# Shaping a minibinder against a bacterial TetR regulator

The target is a bacterial transcriptional regulator of the TetR family.

Target sequence: MARWEPNARERLVRSAVELFAEQGYEATTVTEIAERAGGLTKTTFFRHFADKREVLFAGQEIHGRIVAEAIAEAPASATPLEMVGLALDGLASSFTEDRRDIGRKLRTVVAHSAELQERSAAKRAALSETMARALRTHGVSELVADLAADLGVRAFYRAFDQWASSADSRTLVEYVPAVFSELKTAVSVLE

Starting binder, a 63-residue minibinder: FFFFFFFFDEDQFRRKRKEIKKIYKKYGGSFPPEVREILKELSKVESIARFLKLMRKLEKILK

Modelled complex:
């Protein structure tokens, strides 16, 4: 009862990342991923994901929801960048320390595949649009919302890269505000 | 007493909330009042963002 086991979806994602890192994205089949995930079938895989590529982007919808909810729940006094900060904190909180290793593998896998790079760029654009839309609903002007969201998403991915690549004890929740502050400072230097 | 959560979709969120509700119902009286109140709120919350905030608050208290 107190023991928690990963569900089939989670096992498929982990198995896919590991196999892609071991033998490459193109060489890995859905059947292999399903087998590695505890003897699951190709049919079970497709119940969870539309195709092989989508397994690497499994959290996209939930990440968008976290961002939108965090901004909707922001205090009325929050500035646009404060709302973005809350969204990034929520998003970072969905990544536990045990996911650092899988995050590192994921980045390496994506770096070696043009198809995955294109899909990753589409994910980033969708997340930025979701954040900008939430900011507009909160009353932020269109241009300010677009800029704040783009800055926030850039900060998140930069922080993720640093966290996944590091050997120190800092969590992603700790990396995000440090990187966001660096980016805010960098913007002021442009003036 | 560290909890590690991984959310891929809304169904995983719902399952985790149900697990917390079972823990609260079975062991709630064994926890300090502050922890008990957080577990109670976690069992009811519909916002994933709020849920994650509460989980981090709980982890801080338990450290």
């Amino acid at each position: 009862m107190a023991r928690w086991e990963p569900n089939a979806r989670e096992r498929l994602v982990r198995s896919a990342v590991e196999l892609f890192a071991e033998q490459g994205y193109e060489a890995t089949t859905v059947t292999e991923i399903a087998e590695r995930a505890g003897g699951l079938t190709k049919t079970t895989f497709f119940r969870h994901f539309a195709d092989k590529r989508e397994v690497l982007f499994a959290g996209q919808e939930i990440h968008g929801r976290i961002v939108a909810e965090a901004i909707a729940e922001a205090p009325a006094s929050a500035t646009p960048l404060e709302m973005v900060g809350l969204a990034l904190d929520g998003l970072a909180s969905s990544f536990t320390e045990d996911r650092r290793d899988i995050g590192r593998k994921l980045r390496t896998v994506v770096a070696h595949s043009a198809e995955l790079q294109e899909r990753s760029a589409a994910k980033r654009a969708a997340l930025s649009e979701t954040m900008a839309r939430a900011l507009r609903t909160h009353g932020v002007s269109e241009l300010v919302a677009d800029l704040a969201a783009d800055l926030g998403v850039r900060a998140f991915y930069r922080a993720f890269d640093q966290w996944a690549s590091s050997a120190d004890s800092r969590t992603l929740v700790e990396y995000v505000p440090a990187v966001f502050s660096e980016l805010k400072t960098a913007v002021s230097v442009l003036e | 007493f560290f909890f590690f959560f991984f959310f891929f979709d809304e169904d995983q969120f719902r399952r985790k909330r149900k697990e917390i509700k079972k823990i609260y119902k079975k062991y709630g009286g064994s926890f300090p009042p502050e922890v008990r109140e957080i577990l109670k709120e976690l069992s009811k919350v519909e916002s994933i963002a709020r849920f994650l905030k509460l989980m981090r608050k709980l982890e801080k208290i338990l450290k």

All structures and changes in binding described here were computed, not measured.

## The N-terminal loop and the start of helix 1

As a result of serine in place of Phe5, isoleucine in place of Phe8 and arginine in place of Ser47, predicted affinity fell sharply. The mutant had no reliable pose. Both phenylalanines had only grazed the target, whereas Ser47 had hydrogen-bonded to target Glu73, a bond that the much longer arginine may have been unable to keep.

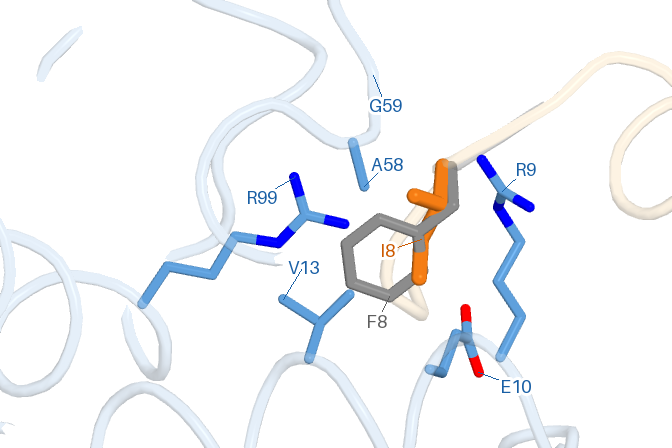
Isoleucine in place of Phe8 near target Arg9, Val13 and Ala58, with the old side chain gray, the new one orange and target residues blue. Each close-up shows one of several predicted models, with close polar atoms joined by dashes; some don't hold up in repeat predictions, and the text doesn't count them.

A mutant with tyrosine in place of Phe6, tryptophan in place of Phe8 and glutamate in place of Phe13 was predicted to bind more loosely than the starting design. Trp8 settled against target Ile62 and Ser94, but the pose shifted. Position 6 lost its packing on target Arg99, and binder Phe4 left target Thr96, losses that may have outweighed the gain.

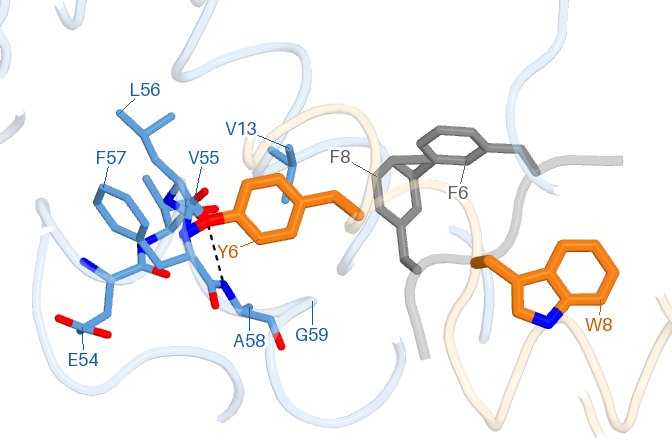
Tyrosine in place of Phe6 and tryptophan in place of Phe8 near target Val13, Phe57 and Ala58, with the old binder laid onto the new pose.

With glutamate in place of both Asp9 and Gln12, and serine in place of Arg15, modelled binding was about unchanged. Glu9 kept the negative charge and the salt bridge to target Arg9, and Glu12 hydrogen-bonded to target Asn7, but binder Phe4 lost its packing on target Thr96. The starting design remained the best so far.

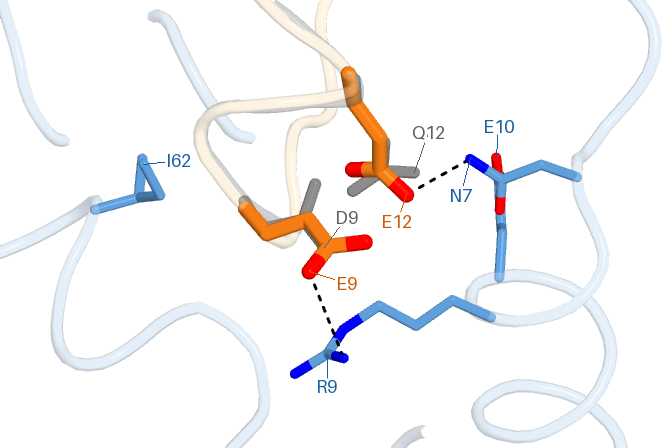
Glutamate in place of Asp9 and Gln12, with target Asn7, Arg9, Glu10 and Ile62.

## Helix 3 and the charged contacts

When leucine in place of Arg15, phenylalanine in place of Leu52 and glutamate in place of Arg56 were introduced, predicted binding declined steeply, leaving no dependable pose. Leu52 had nestled against target Ile66, Ser93 and Ser94, where a ring might not fit. Arg56 had formed a salt bridge with target Asp89 and a hydrogen bond with Ser93, so reversing its charge plausibly brought repulsion.

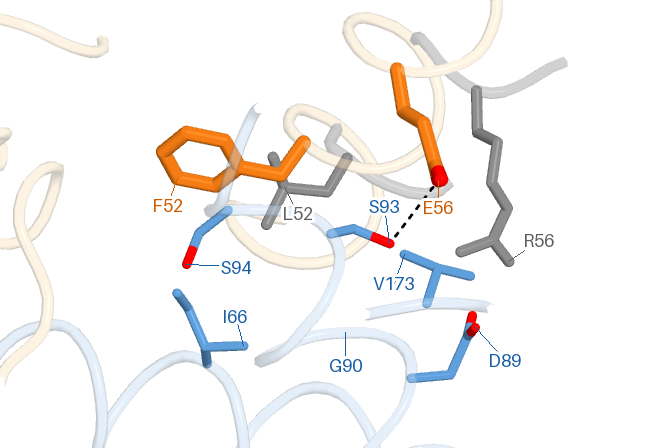
Phenylalanine in place of Leu52 and glutamate in place of Arg56, with target Ile66, Asp89, Ser93 and Ser94.

As for valine in place of Phe6, leucine in place of Ala49 and methionine in place of Arg56, the binder ended up far worse in the predictions. Its position was uncertain. Ala49 had rested on target Glu69 and Ala70. Methionine could not reproduce the salt bridge to target Asp89, and valine offered target Arg99 less surface than a ring.

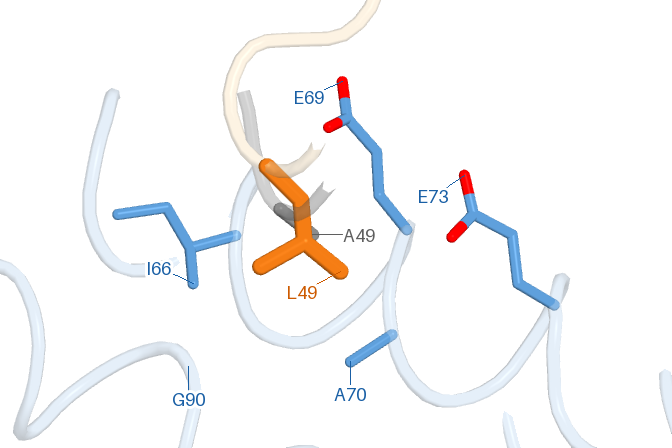
Leucine in place of Ala49, with target Ile66, Glu69, Ala70 and Gly90.

For tyrosine in place of Phe7, lysine in place of binder Glu10, proline in place of Gln12 and asparagine in place of Ser47, computed affinity was much lower. No convincing pose emerged. Lysine put a positive charge where glutamate had paired with target Arg65, proline may have disturbed helix 1, and the serine that bonded to target Glu73 was gone.

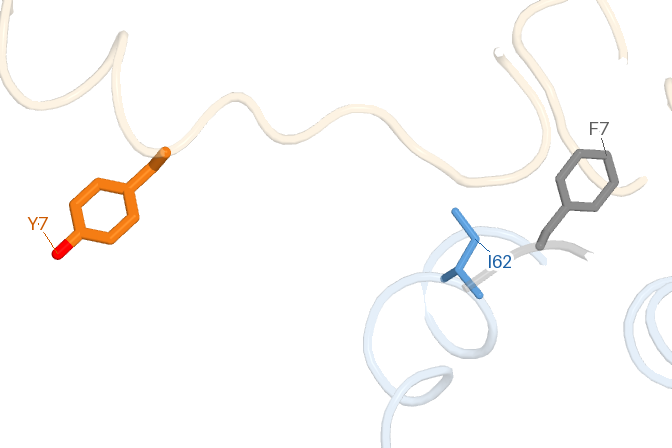
Tyrosine in place of Phe7 near target Ile62, with the mutant laid onto the earlier design's pose.

As a result of isoleucine in place of Phe6, glutamate in place of Arg50 and asparagine in place of Arg56, predicted affinity decreased. The mutant could not be placed reliably. It had given up the ring against target Arg99 and the charge paired with Asp89, while adding an acid where Arg50 had brushed target Glu73. Any of these could have contributed.

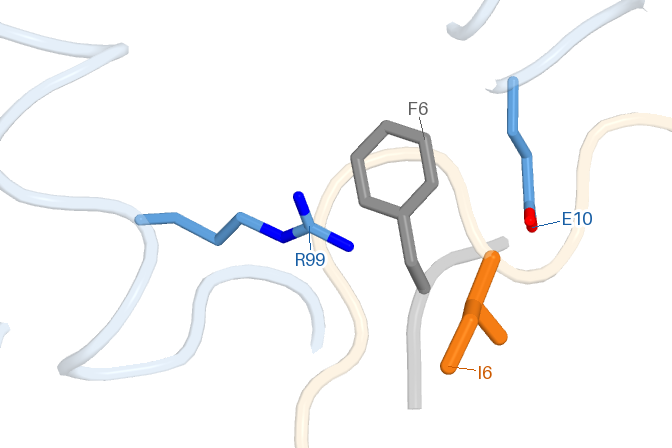
Isoleucine in place of Phe6, with target Glu10 and Arg99.

## The loop near target Arg99 and the patch around Ala70

Serine in place of Phe5, tyrosine in place of Arg15 and threonine in place of Val45 gave a binder predicted to be tighter. The pose shifted and binder Phe3 came to lie against target Arg99. None of the new side chains made a firm contact, so the contacts offer little explanation. This became the best design so far, and Ser5 looked less likely to have caused the earlier steep drop.

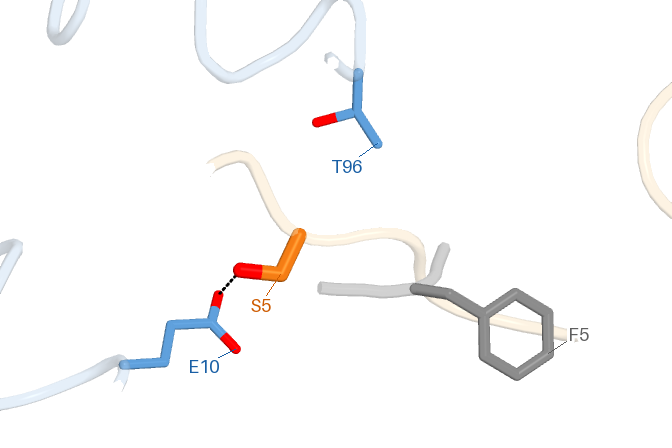
Serine in place of Phe5 near target Glu10 and Thr96, with the old binder laid onto the new pose.

With methionine in place of Phe3, phenylalanine in place of Tyr15 and glycine in place of Ala49, modelled binding was far weaker than for the best design so far. There was no trustworthy pose. Methionine removed the ring beside target Arg99. Glycine removed the methyl group facing target Glu69 and Ala70, and may also have loosened helix 3.

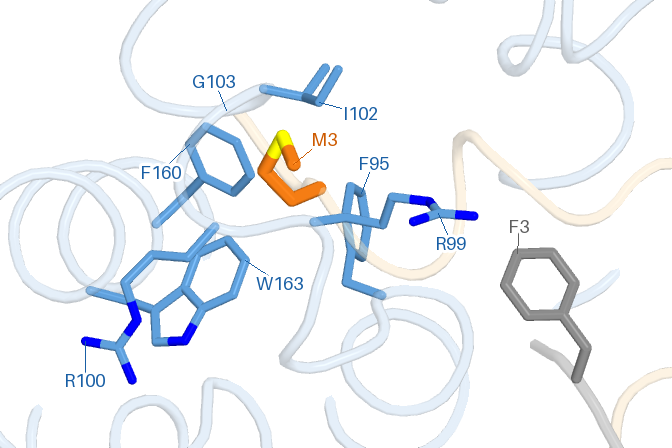
Methionine in place of Phe3 near target Phe95, Arg99 and Ile102, with the mutant laid onto the earlier design's pose.

When tyrosine in place of Phe3 and phenylalanine in place of both Tyr15 and Arg56 were introduced, predicted binding dropped heavily. The pose was again unresolved. Positions 3 and 15 changed by only a hydroxyl each, making the loss of Arg56's bonds to target Asp89 and Ser93 a natural suspect, though Phe15 was also shared with the previous mutant.

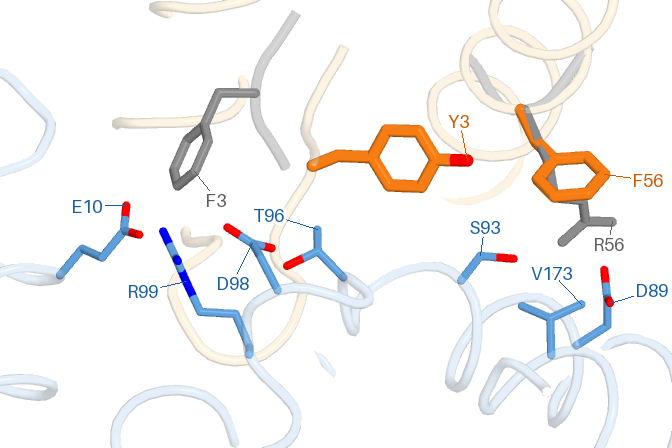
Tyrosine in place of Phe3 and phenylalanine in place of Arg56 near target Asp89, Ser93 and Arg99, with the mutant laid onto the earlier design's pose.

As for lysine in place of Phe4, isoleucine in place of Phe7, methionine in place of Ile20 and tyrosine in place of Ala49, the binder was predicted to bind better. Tyr49 kept the backbone hydrogen bond to target Glu69 and extended its packing to Ile66 and Gly90, suggesting room for a flat ring. Lys4 and Ile7 touched the target only lightly, and Met20 made no lasting contact. The pose shifted, with binder Phe8 meeting target Val13 and Phe3 leaving target Arg99. All four substitutions were carried forward.

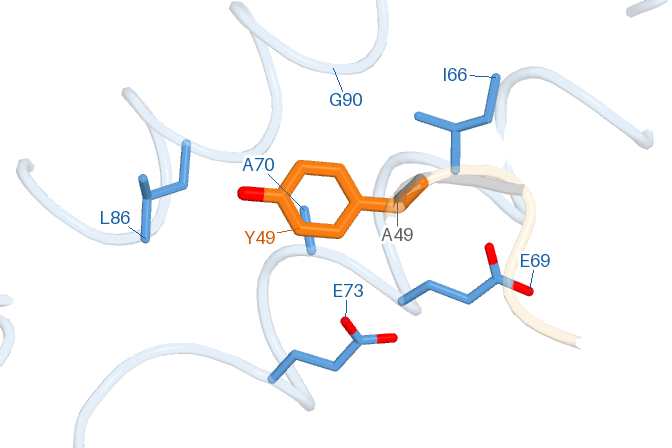
Tyrosine in place of Ala49, with target Ile66, Glu69, Ala70, Leu86 and Gly90.

## Around target Ile62 and Arg65

For valine in place of Phe13, leucine in place of Ile48 and glutamate in place of Tyr49, computed affinity was far lower. No credible pose was found. Ile48 had fitted against target Ile62, Arg65 and Ile66, and leucine branches differently. Glu49 traded a packed ring for a negative charge beside target Glu69, probably a poor match.

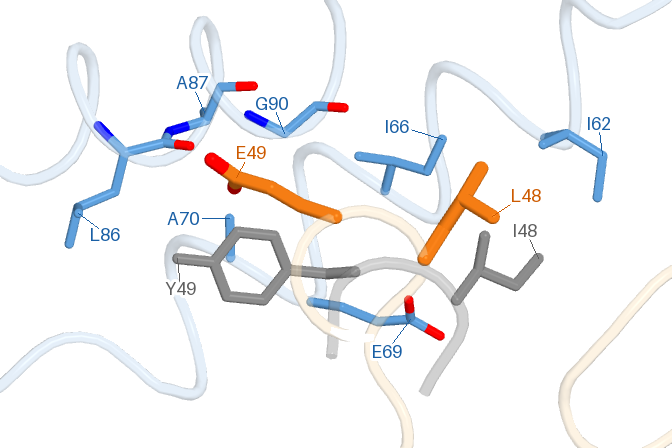
Glutamate in place of Tyr49 and leucine in place of Ile48 near target Ile62, Ile66 and Glu69, with the mutant laid onto the earlier design's pose.

As a result of alanine in place of Phe3, valine in place of Asp9 and aspartate in place of Glu46, predicted affinity went down. Asp46 preserved the backbone hydrogen bond to target Arg65. Val9 lay against target Arg9 but could not form the salt bridge, a likely cost, and binder Phe8 lost its packing on target Val13.

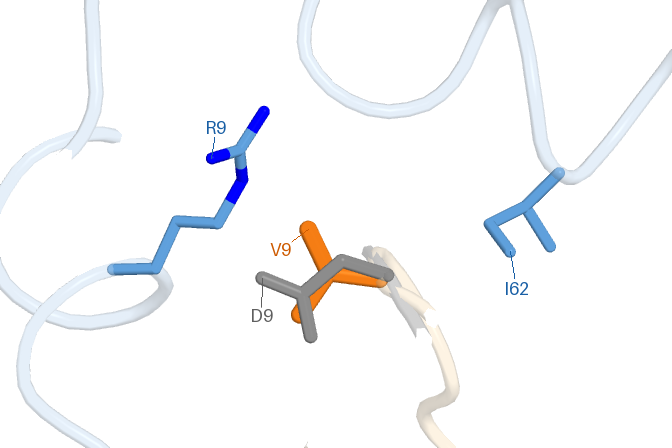
Valine in place of Asp9, with target Arg9 and Ile62.

A mutant with tyrosine in place of Phe13, glutamine in place of Lys16 and valine in place of Ile48 was predicted to bind more tightly. Tyr13 rested on target Ile62, Val48 retained isoleucine's contacts, and Gln16 stayed off the interface. In the loop, Phe8 left target Glu10 and Val13, while Phe6 gained target Val13 and Arg14 and Ile7 gained target Glu10. This broader packing may explain the improvement, and the mutant became the best design so far.

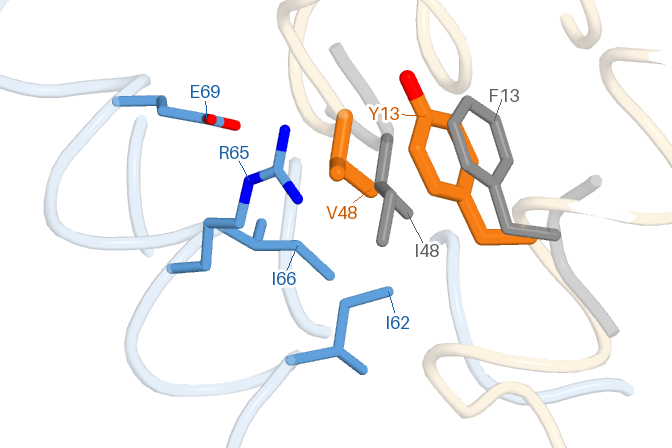
Valine in place of Ile48 and tyrosine in place of Phe13, with target Ile62, Arg65, Ile66 and Glu69.

## The loop and helices together

With phenylalanine in place of Ile7, valine in place of binder Glu10, asparagine in place of Arg50 and tyrosine in place of Arg56, modelled binding was weaker. Phe7 lay against target Ala58, Gly59 and Arg99 instead of Glu10 and Val13. Val10 packed on target Glu61 and Ile62, and Tyr56 on target Val173, but this apparently did not repay the lost salt bridges to target Arg65 and Asp89.

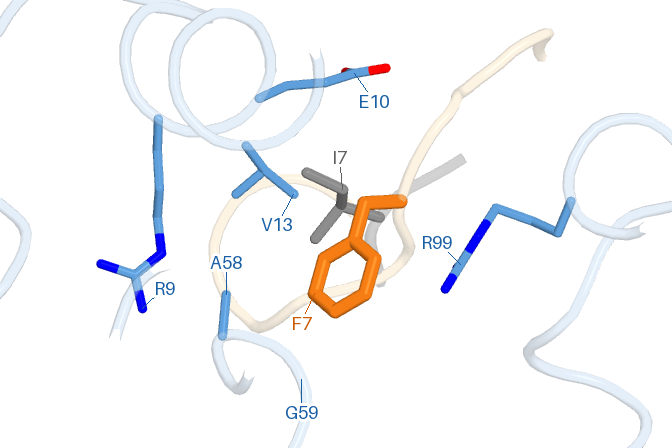
Phenylalanine in place of Ile7, with target Glu10, Val13, Ala58, Gly59 and Arg99.

When phenylalanine in place of Ser5, aspartate in place of binder Glu10 and alanine in place of Tyr49 were introduced, predicted binding declined. Phe5 gained contacts with target Ser94 and Thr96 but lost serine's hydrogen bond to target Glu10. The shorter Asp10 missed target Arg65 and sat near Glu61, probably with some repulsion. Ala49 no longer reached target Gly90.

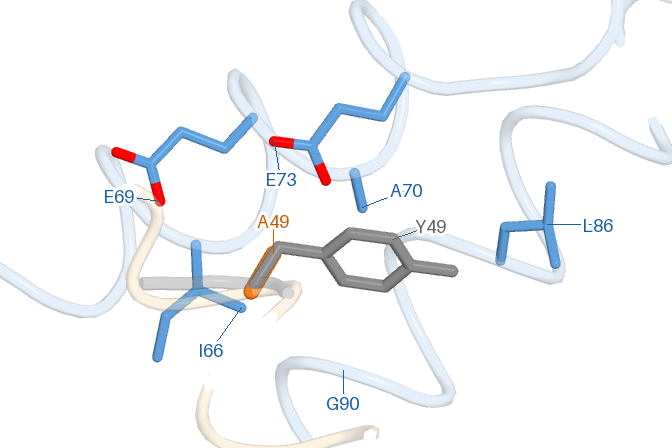
Alanine in place of Tyr49, with target Ile66, Glu69, Ala70 and Gly90.

As for tyrosine in place of Phe6, leucine in place of Phe8, lysine in place of Arg50 and glutamate in place of Leu52, the predicted binding was much worse. The pose shifted. Phe6 had lain among target Glu10, Val13, Arg14, Asp98, Arg99 and Ile102, but tyrosine kept only Glu10 and Arg99. Leu8 moved off target Ile62 and Ser94, and Glu52 merely skimmed target Ile66. Both patches seemed to prefer nonpolar side chains.

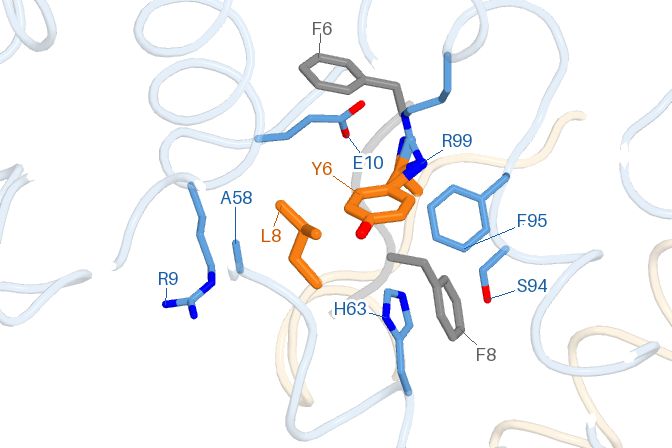
Tyrosine in place of Phe6 and leucine in place of Phe8, with target Arg9, Glu10, Ala58, Ser94 and Arg99.

For histidine in place of Phe1, arginine in place of Glu46 and alanine in place of Val48, computed affinity was similar to that of the best design so far. Arg46 still bonded to target Arg65 through the backbone, which may be why charge reversal was tolerated. Ala48 lost packing on target Arg65 and Ile66, but binder Phe8 and Tyr49 picked up Ile66, perhaps compensating. The mutant was not kept.

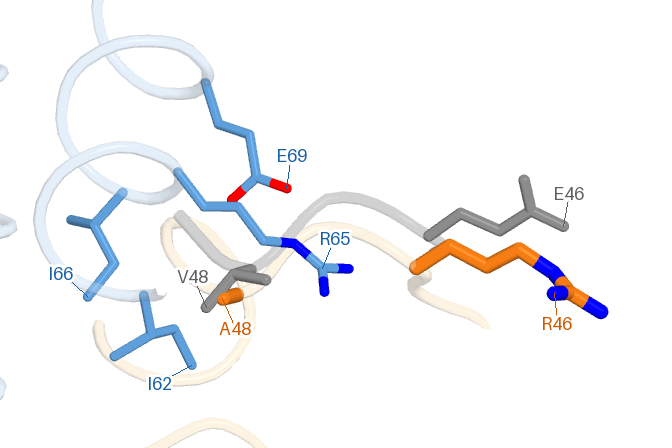
Alanine in place of Val48 and arginine in place of Glu46, with target Ile62, Arg65, Ile66 and Glu69.

## The whole interface

The best design overall was the mutant that introduced Tyr13, Gln16 and Val48. It also carried Lys4, Ser5, Ile7, Tyr15, Met20, Thr45 and Tyr49. It was predicted to bind far better than the start, with a confidently modelled interface.

Final sequence: FFFKSFIFDEDQYRYQRKEMKKIYKKYGGSFPPEVREILKELSKTESVYRFLKLMRKLEKILK

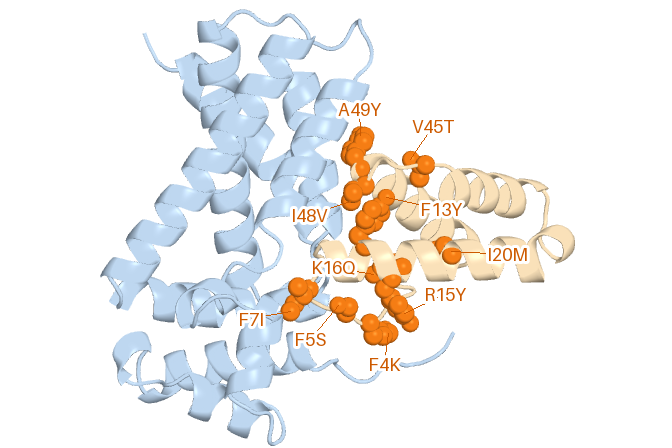
The final complex, with the target pale blue, the binder pale orange and side chains that differ from the start as orange spheres.

No substitution was tested alone, so these preferences are inferences. The predictions favored a nonpolar core: binder Phe6 among target Val13, Arg99 and Ile102, Ile7 against target Val13, Phe8 and Tyr13 on target Ile62, and Leu52 on target Ile66. Position 48 accepted isoleucine, valine or alanine, while position 49 appeared to suit a tyrosine reaching target Gly90.

Around that core, the predictions favored an acid at position 9 for target Arg9, glutamate at 10 for target Arg65, and arginine at 56 for target Asp89 and Ser93. Serines at 5 and 47 supplied hydrogen bonds to target Glu10 and Glu73. Position 46, which bonded through its backbone, appeared more flexible.

The predictions argued against breaking those salt bridges, replacing Phe6 even with tyrosine, or putting acids at positions 49 and 52.